# Substitutions in an antibody Fv against Fusarium myroilysin

The surface this antibody covers on Fusarium myroilysin is built from a few strands and the loops between them. One turn presents an asparagine and a glutamate side by side, a neighbouring loop offers backbone for hydrogen bonding, and the strands carry a patch of valine, isoleucine and tyrosine.

Target sequence: MKITSFLASVFAAHYASAEMVYLVNSVKGNEISSGMAWYADAGSAANLARPQDYTDVTHGSNVHWEGNPVKGTFGSGVTFTSNIFSDAASKDLNKWVGSGSNGYKEFTCWKAFSNRGKPFLLYRVDGWEVYSIYYCGSKD

Starting Fv: VH: EVQLVQSGAEVKKPGASVKVSCKASGYTFTNYAMHWVRQAPGQGLEWIGGIILFLGTAIYRRKFQGRVTMTADTSTSTVYMELSSLRSEDTAVYYCARKEMSKLGYWGQGTLVTVSS VL: DVQVTQSPSSLSASVGDRVTITCRSSQSIKNPGFKPKVSWYLHKPGKAPQLLIYEASTRASGVPDRFSGSGSGTDFTLTISSLQPEDFATYYCMQHDPKEFTFGQGTKVEIK

Structures and outcomes alike are computed predictions, with no assay behind them. Binder residues carry H: or L: for the heavy or light chain, and target residues have no prefix. Numbering runs sequentially along each chain.

At the start, CDR-H3, CDR-L1 and CDR-L3 gather around the turn at N30 and E31. CDR-H1 and CDR-H3 meet the loop from G60 to N62, while CDR-H2 covers V27, I32 and Y131. Each trial is compared with the parent sequence, meaning the best design so far.

## Trial 1: H:K99R/L:P98F

H:K99 bonds to the N30 backbone and forms a salt bridge with E31, while L:P98 holds N30 through its backbone. The variant is predicted to perform far worse than the parent sequence. No reliable pose emerges, so crowding of the turn by two larger side chains is only a guess.

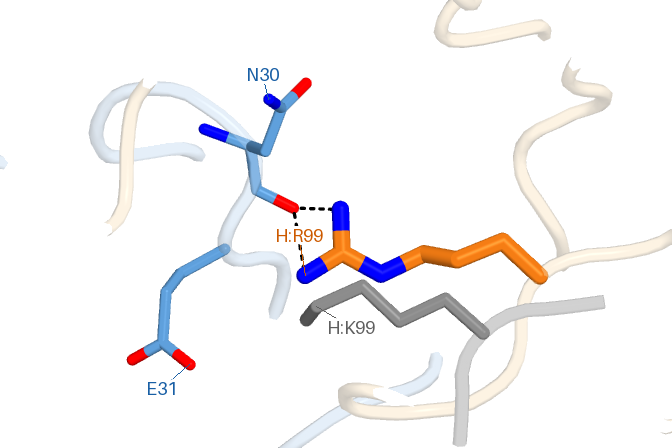
H:K99R beside N30 and E31, with the old side chain gray, the new one orange and target residues blue. The close-ups each come from a single predicted structure, whose polar contacts are dashed; some don't hold up in repeat predictions, and the text doesn't count them.

## Trial 2: H:N31D/H:I52N

H:N31 rests against N62 and shares a backbone hydrogen bond with it; H:I52 covers V27 and I32. Modelled binding is much weaker than that of the parent sequence. The complex cannot be placed with confidence, but a polar amide is plausibly a poor partner for two aliphatic side chains.

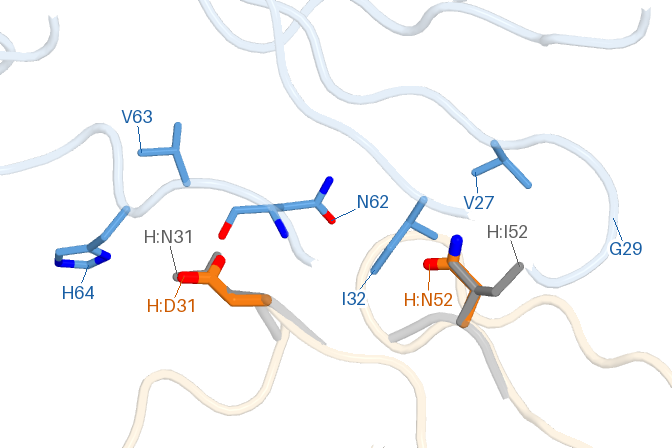
H:N31D/H:I52N laid onto the earlier pose, near V27, I32, N62 and H64.

## Trial 3: H:M101G/L:H96D

H:M101 lies against G60, bonded backbone to backbone, and L:H96 hydrogen-bonds to E31. Prediction places this pair far above the parent sequence, and it is carried forward.

Glycine keeps the G60 bond without a side chain, and L:D96 bonds to N30. The H:K99 salt bridge and the packing of H:H35 on N30 are lost. Glycine may let CDR-H3 settle more easily, or aspartate may suit the N30 amide; the trial cannot separate the two.

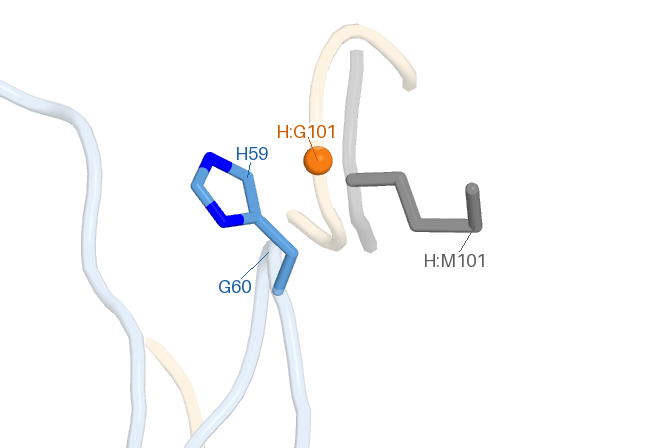
H:M101G beside the target's H59 and G60.

## Trial 4: H:N31D/L:K37L

H:N31 sits on N62, and L:K37 in CDR-L1 pairs with E31. Predicted binding is diminished. Aspartate keeps the N62 contacts and reaches H64, but leucine finds no stable partner. Removing a positive charge beside E31 is the likelier cost.

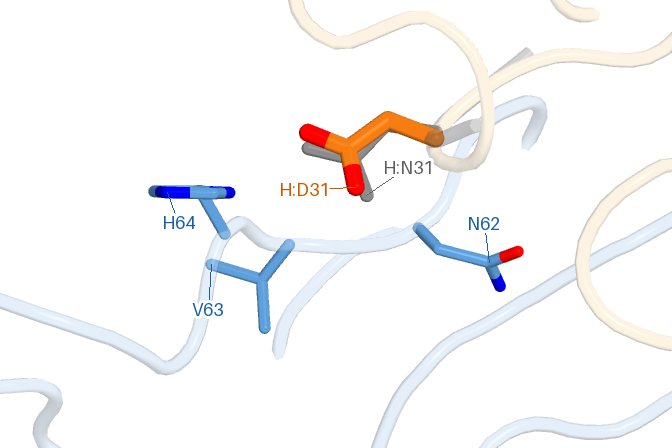
H:N31D with N62, V63 and H64.

## Trial 5: H:I52L/L:E100R

H:I52 contacts V27 and I32, whereas L:E100 in CDR-L3 only grazes N30. Together the substitutions greatly weaken the modelled interaction. Leucine trades I32 for N30, H:F54 leaves N62, and arginine stays peripheral. The patch may prefer isoleucine's branching, although the charge reversal could also contribute.

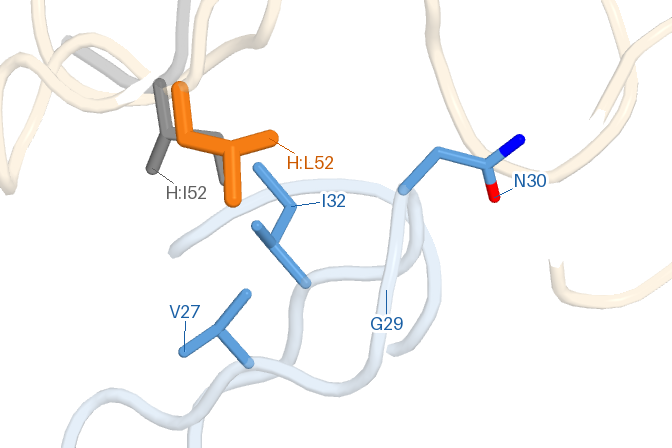
H:I52L among V27, G29, N30 and I32.

## Trial 6: H:L55F/L:F101A

H:L55 leans on Y131, and L:F101 on N30. The computed verdict is sharply reduced binding. The new phenylalanine adds V27, but H:I52 loses that residue and H:F54 shifts from N25 and N62 to I133. Alanine falls short of N30. Crowding within CDR-H2 and a gap beside the turn are both plausible.

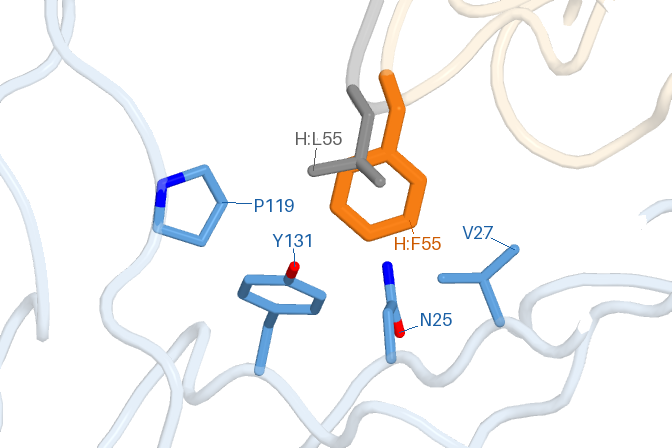
H:L55F with N25, V27, P119 and Y131.

## Trial 7: H:K99T/H:E100L

In the parent sequence, H:K99 hydrogen-bonds to N30, including its backbone, and H:E100 brushes G60. This form is predicted to perform worse. Neither new residue engages the target appreciably, H:G101 loses its G60 bond, and L:D96 ends up near E31. The lysine probably both holds the turn and offsets the negative charge around it.

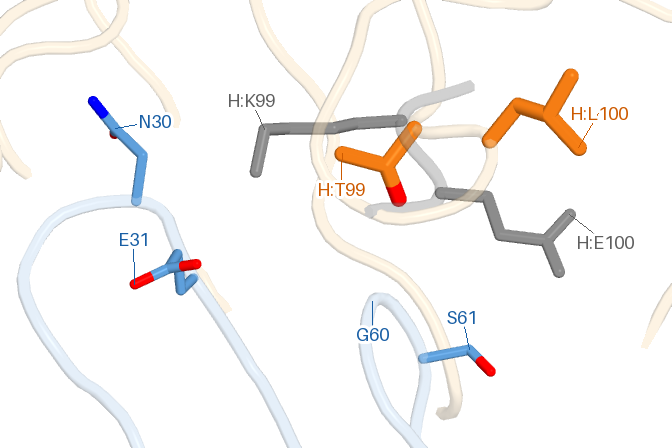
H:K99T/H:E100L with N30, E31, G60 and S61.

## Trial 8: H:H35T/L:V38F

H:H35 in CDR-H1 scarcely reaches N30, and L:V38 in CDR-L1 has no consistent contact. Predicted binding is stronger, and this variant becomes the parent sequence.

Neither new side chain holds the target, yet H:I52 and H:K99 now pack against N30, and the H:K99 salt bridge to E31 returns. The effect looks indirect, perhaps through repacking beneath the binding loops.

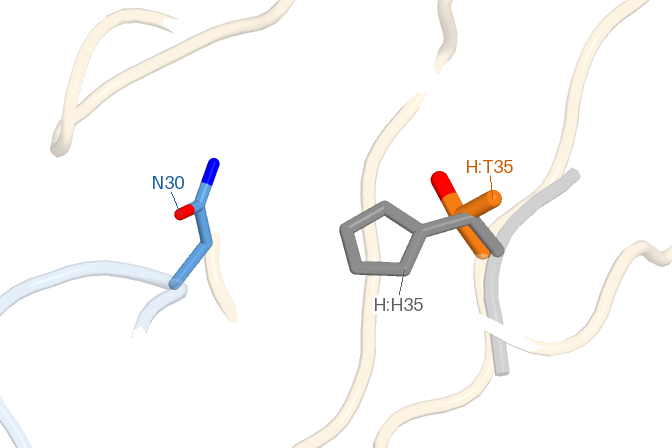
H:H35T near N30.

## Trial 9: H:N31D/H:G101S

Both original residues make backbone hydrogen bonds, H:N31 with N62 and H:G101 with G60. The calculation puts the pair below the parent sequence. Both bonds survive and aspartate adds one to H64, while H:K99 loses E31. That bridge also disappears in the favourable third trial, so the contacts explain little here.

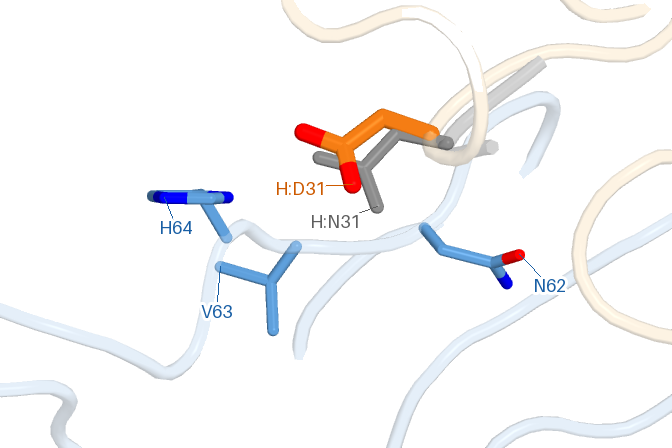
H:N31D alongside N62, V63 and H64.

## Trial 10: H:F54K/L:E100S

H:F54 spreads across N25, S26, N62 and Y131; L:E100 lies at the fringe of N30. Expected binding is severely diminished, and there is no trustworthy pose. Loss of the ring is the natural suspect, since a flexible, charged lysine offers no comparable packing face.

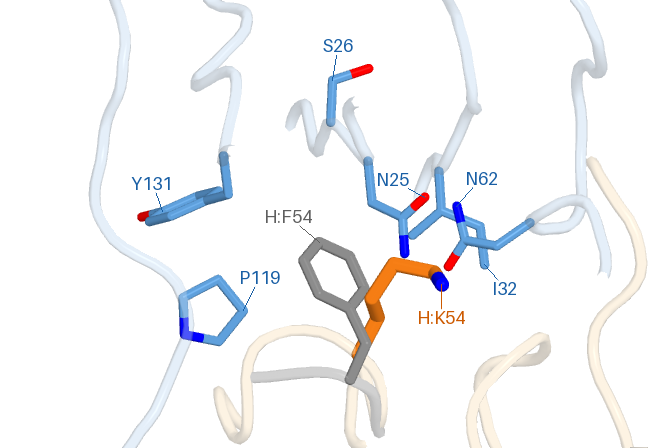
H:F54K laid onto the earlier pose, near N25, S26, N62 and Y131.

## Trial 11: L:P98F/L:F101W

L:P98 shares a backbone bond with N30, which L:F101 now only skims. The substitutions weaken the predicted interaction. Tryptophan packs against N30, but L:F98 disengages, and H:K99 loses its packing and backbone bond at N30 along with its salt bridge. The combined bulk may unseat the turn.

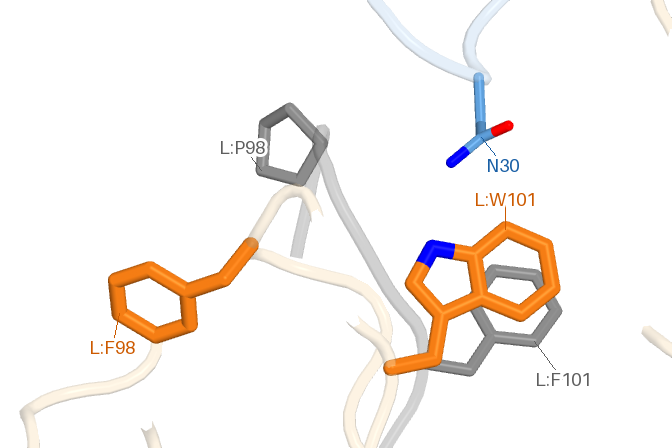
L:P98F/L:F101W at N30, with the old binder laid onto the new pose.

## Trial 12: L:F34G/L:F101L

L:F34 in CDR-L1 has no lasting contact, and L:F101 is marginal at N30. The computed verdict is improved binding, and both substitutions join the parent sequence.

Neither position gains a contact itself. Instead L:P32 meets the target's H59, and L:P98 adds packing on E31 and a second bond to N30. H:K99 gives up its salt bridge and part of its hold on N30. Removing the rings may let the light-chain loops approach more closely.

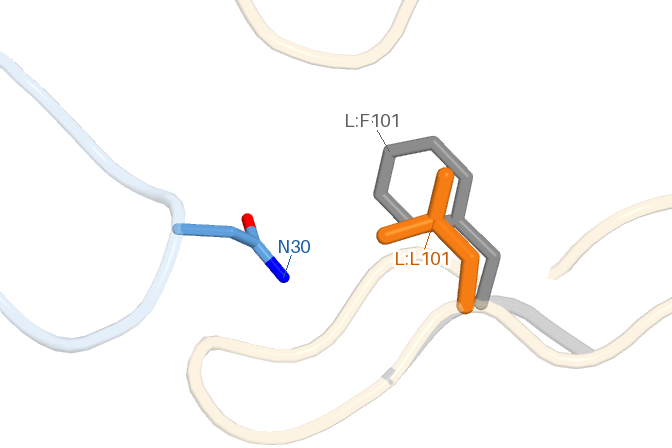
L:F101L next to N30.

## Trial 13: H:G101P/L:P98Y

H:G101 bonds to the G60 backbone; L:P98 bonds to N30 and lies against K28 and E31. Prediction ranks the variant below the parent sequence.

Tyrosine preserves the contacts of L:P98. The new proline touches H59 and G60 but loses the backbone bond, plausibly because it lacks an amide hydrogen. L:D97 also loses its bond to N30, and L:D96 approaches the like-charged E31. The restored H:K99 salt bridge apparently cannot compensate.

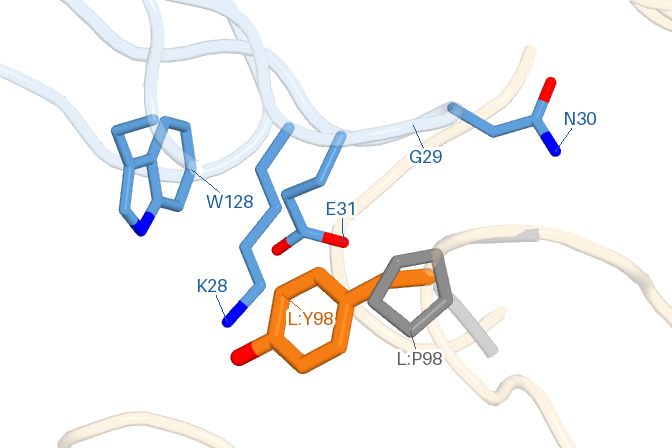
L:P98Y with K28, G29, N30, E31 and W128.

## Trial 14: H:I52N/L:K37L

H:I52 spans V27, N30 and I32, and L:K37 makes its salt bridge with E31. This form performs worse in the prediction. Both replacements make only glancing contact, and H:F54 slides from S26 and N62 toward V27, P119 and I133. Lost nonpolar packing and the lost charge pair could each be responsible.

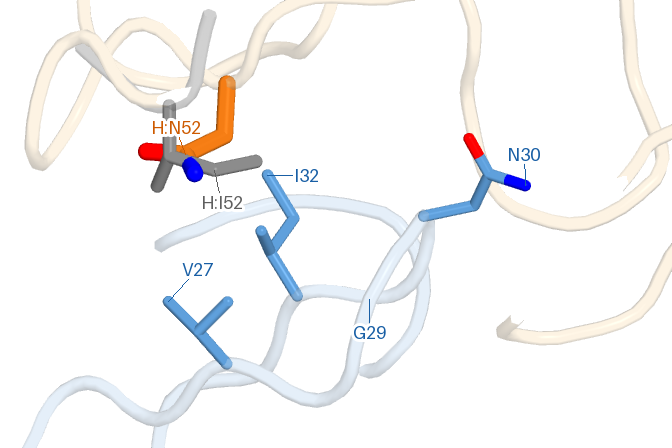
H:I52N among V27, G29, N30 and I32.

## What this surface asks of a binder

The best design is that of trial 12, carrying H:H35T/H:M101G/L:F34G/L:V38F/L:H96D/L:F101L. Its predicted binding is far better than the start's, and its interface is modelled with confidence.

Final Fv: VH: EVQLVQSGAEVKKPGASVKVSCKASGYTFTNYAMTWVRQAPGQGLEWIGGIILFLGTAIYRRKFQGRVTMTADTSTSTVYMELSSLRSEDTAVYYCARKEGSKLGYWGQGTLVTVSS VL: DVQVTQSPSSLSASVGDRVTITCRSSQSIKNPGGKPKFSWYLHKPGKAPQLLIYEASTRASGVPDRFSGSGSGTDFTLTISSLQPEDFATYYCMQDDPKELTFGQGTKVEIK

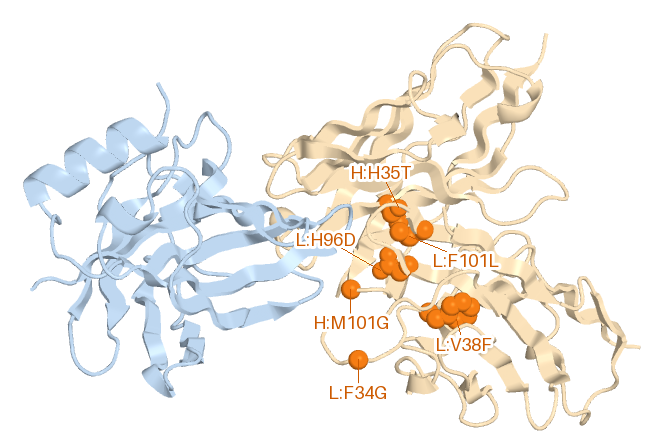
The final complex, with the target pale blue, the binder pale orange and side chains that differ from the start as orange spheres.

Because every trial pairs two substitutions, preferences at single positions remain inferences. At the N30–E31 turn, the predictions favour hydrogen bonds to N30 from H:K99 and the backbones of L:D97 and L:P98, with the positive L:K37 facing E31. A second salt bridge from H:K99 appears dispensable.

On the strands, they favour nonpolar side chains of the right shape: β-branched H:I52 on V27 and I32, and aromatic H:F54 with aliphatic H:L55 on Y131. Along G60 to N62, they favour backbone pairing through H:G101 and a neutral H:N31, with the H:Y32 ring against S61. At L:101, leucine appears in the best design, whereas alanine and tryptophan appear only in poorer variants.

The predictions argue against polar replacements at H:I52 or H:F54, replacing either lysine at the turn, and adding bulk to CDR-L3. They also suggest attention to residues just off the interface, where substitutions can change how their neighbours meet the target.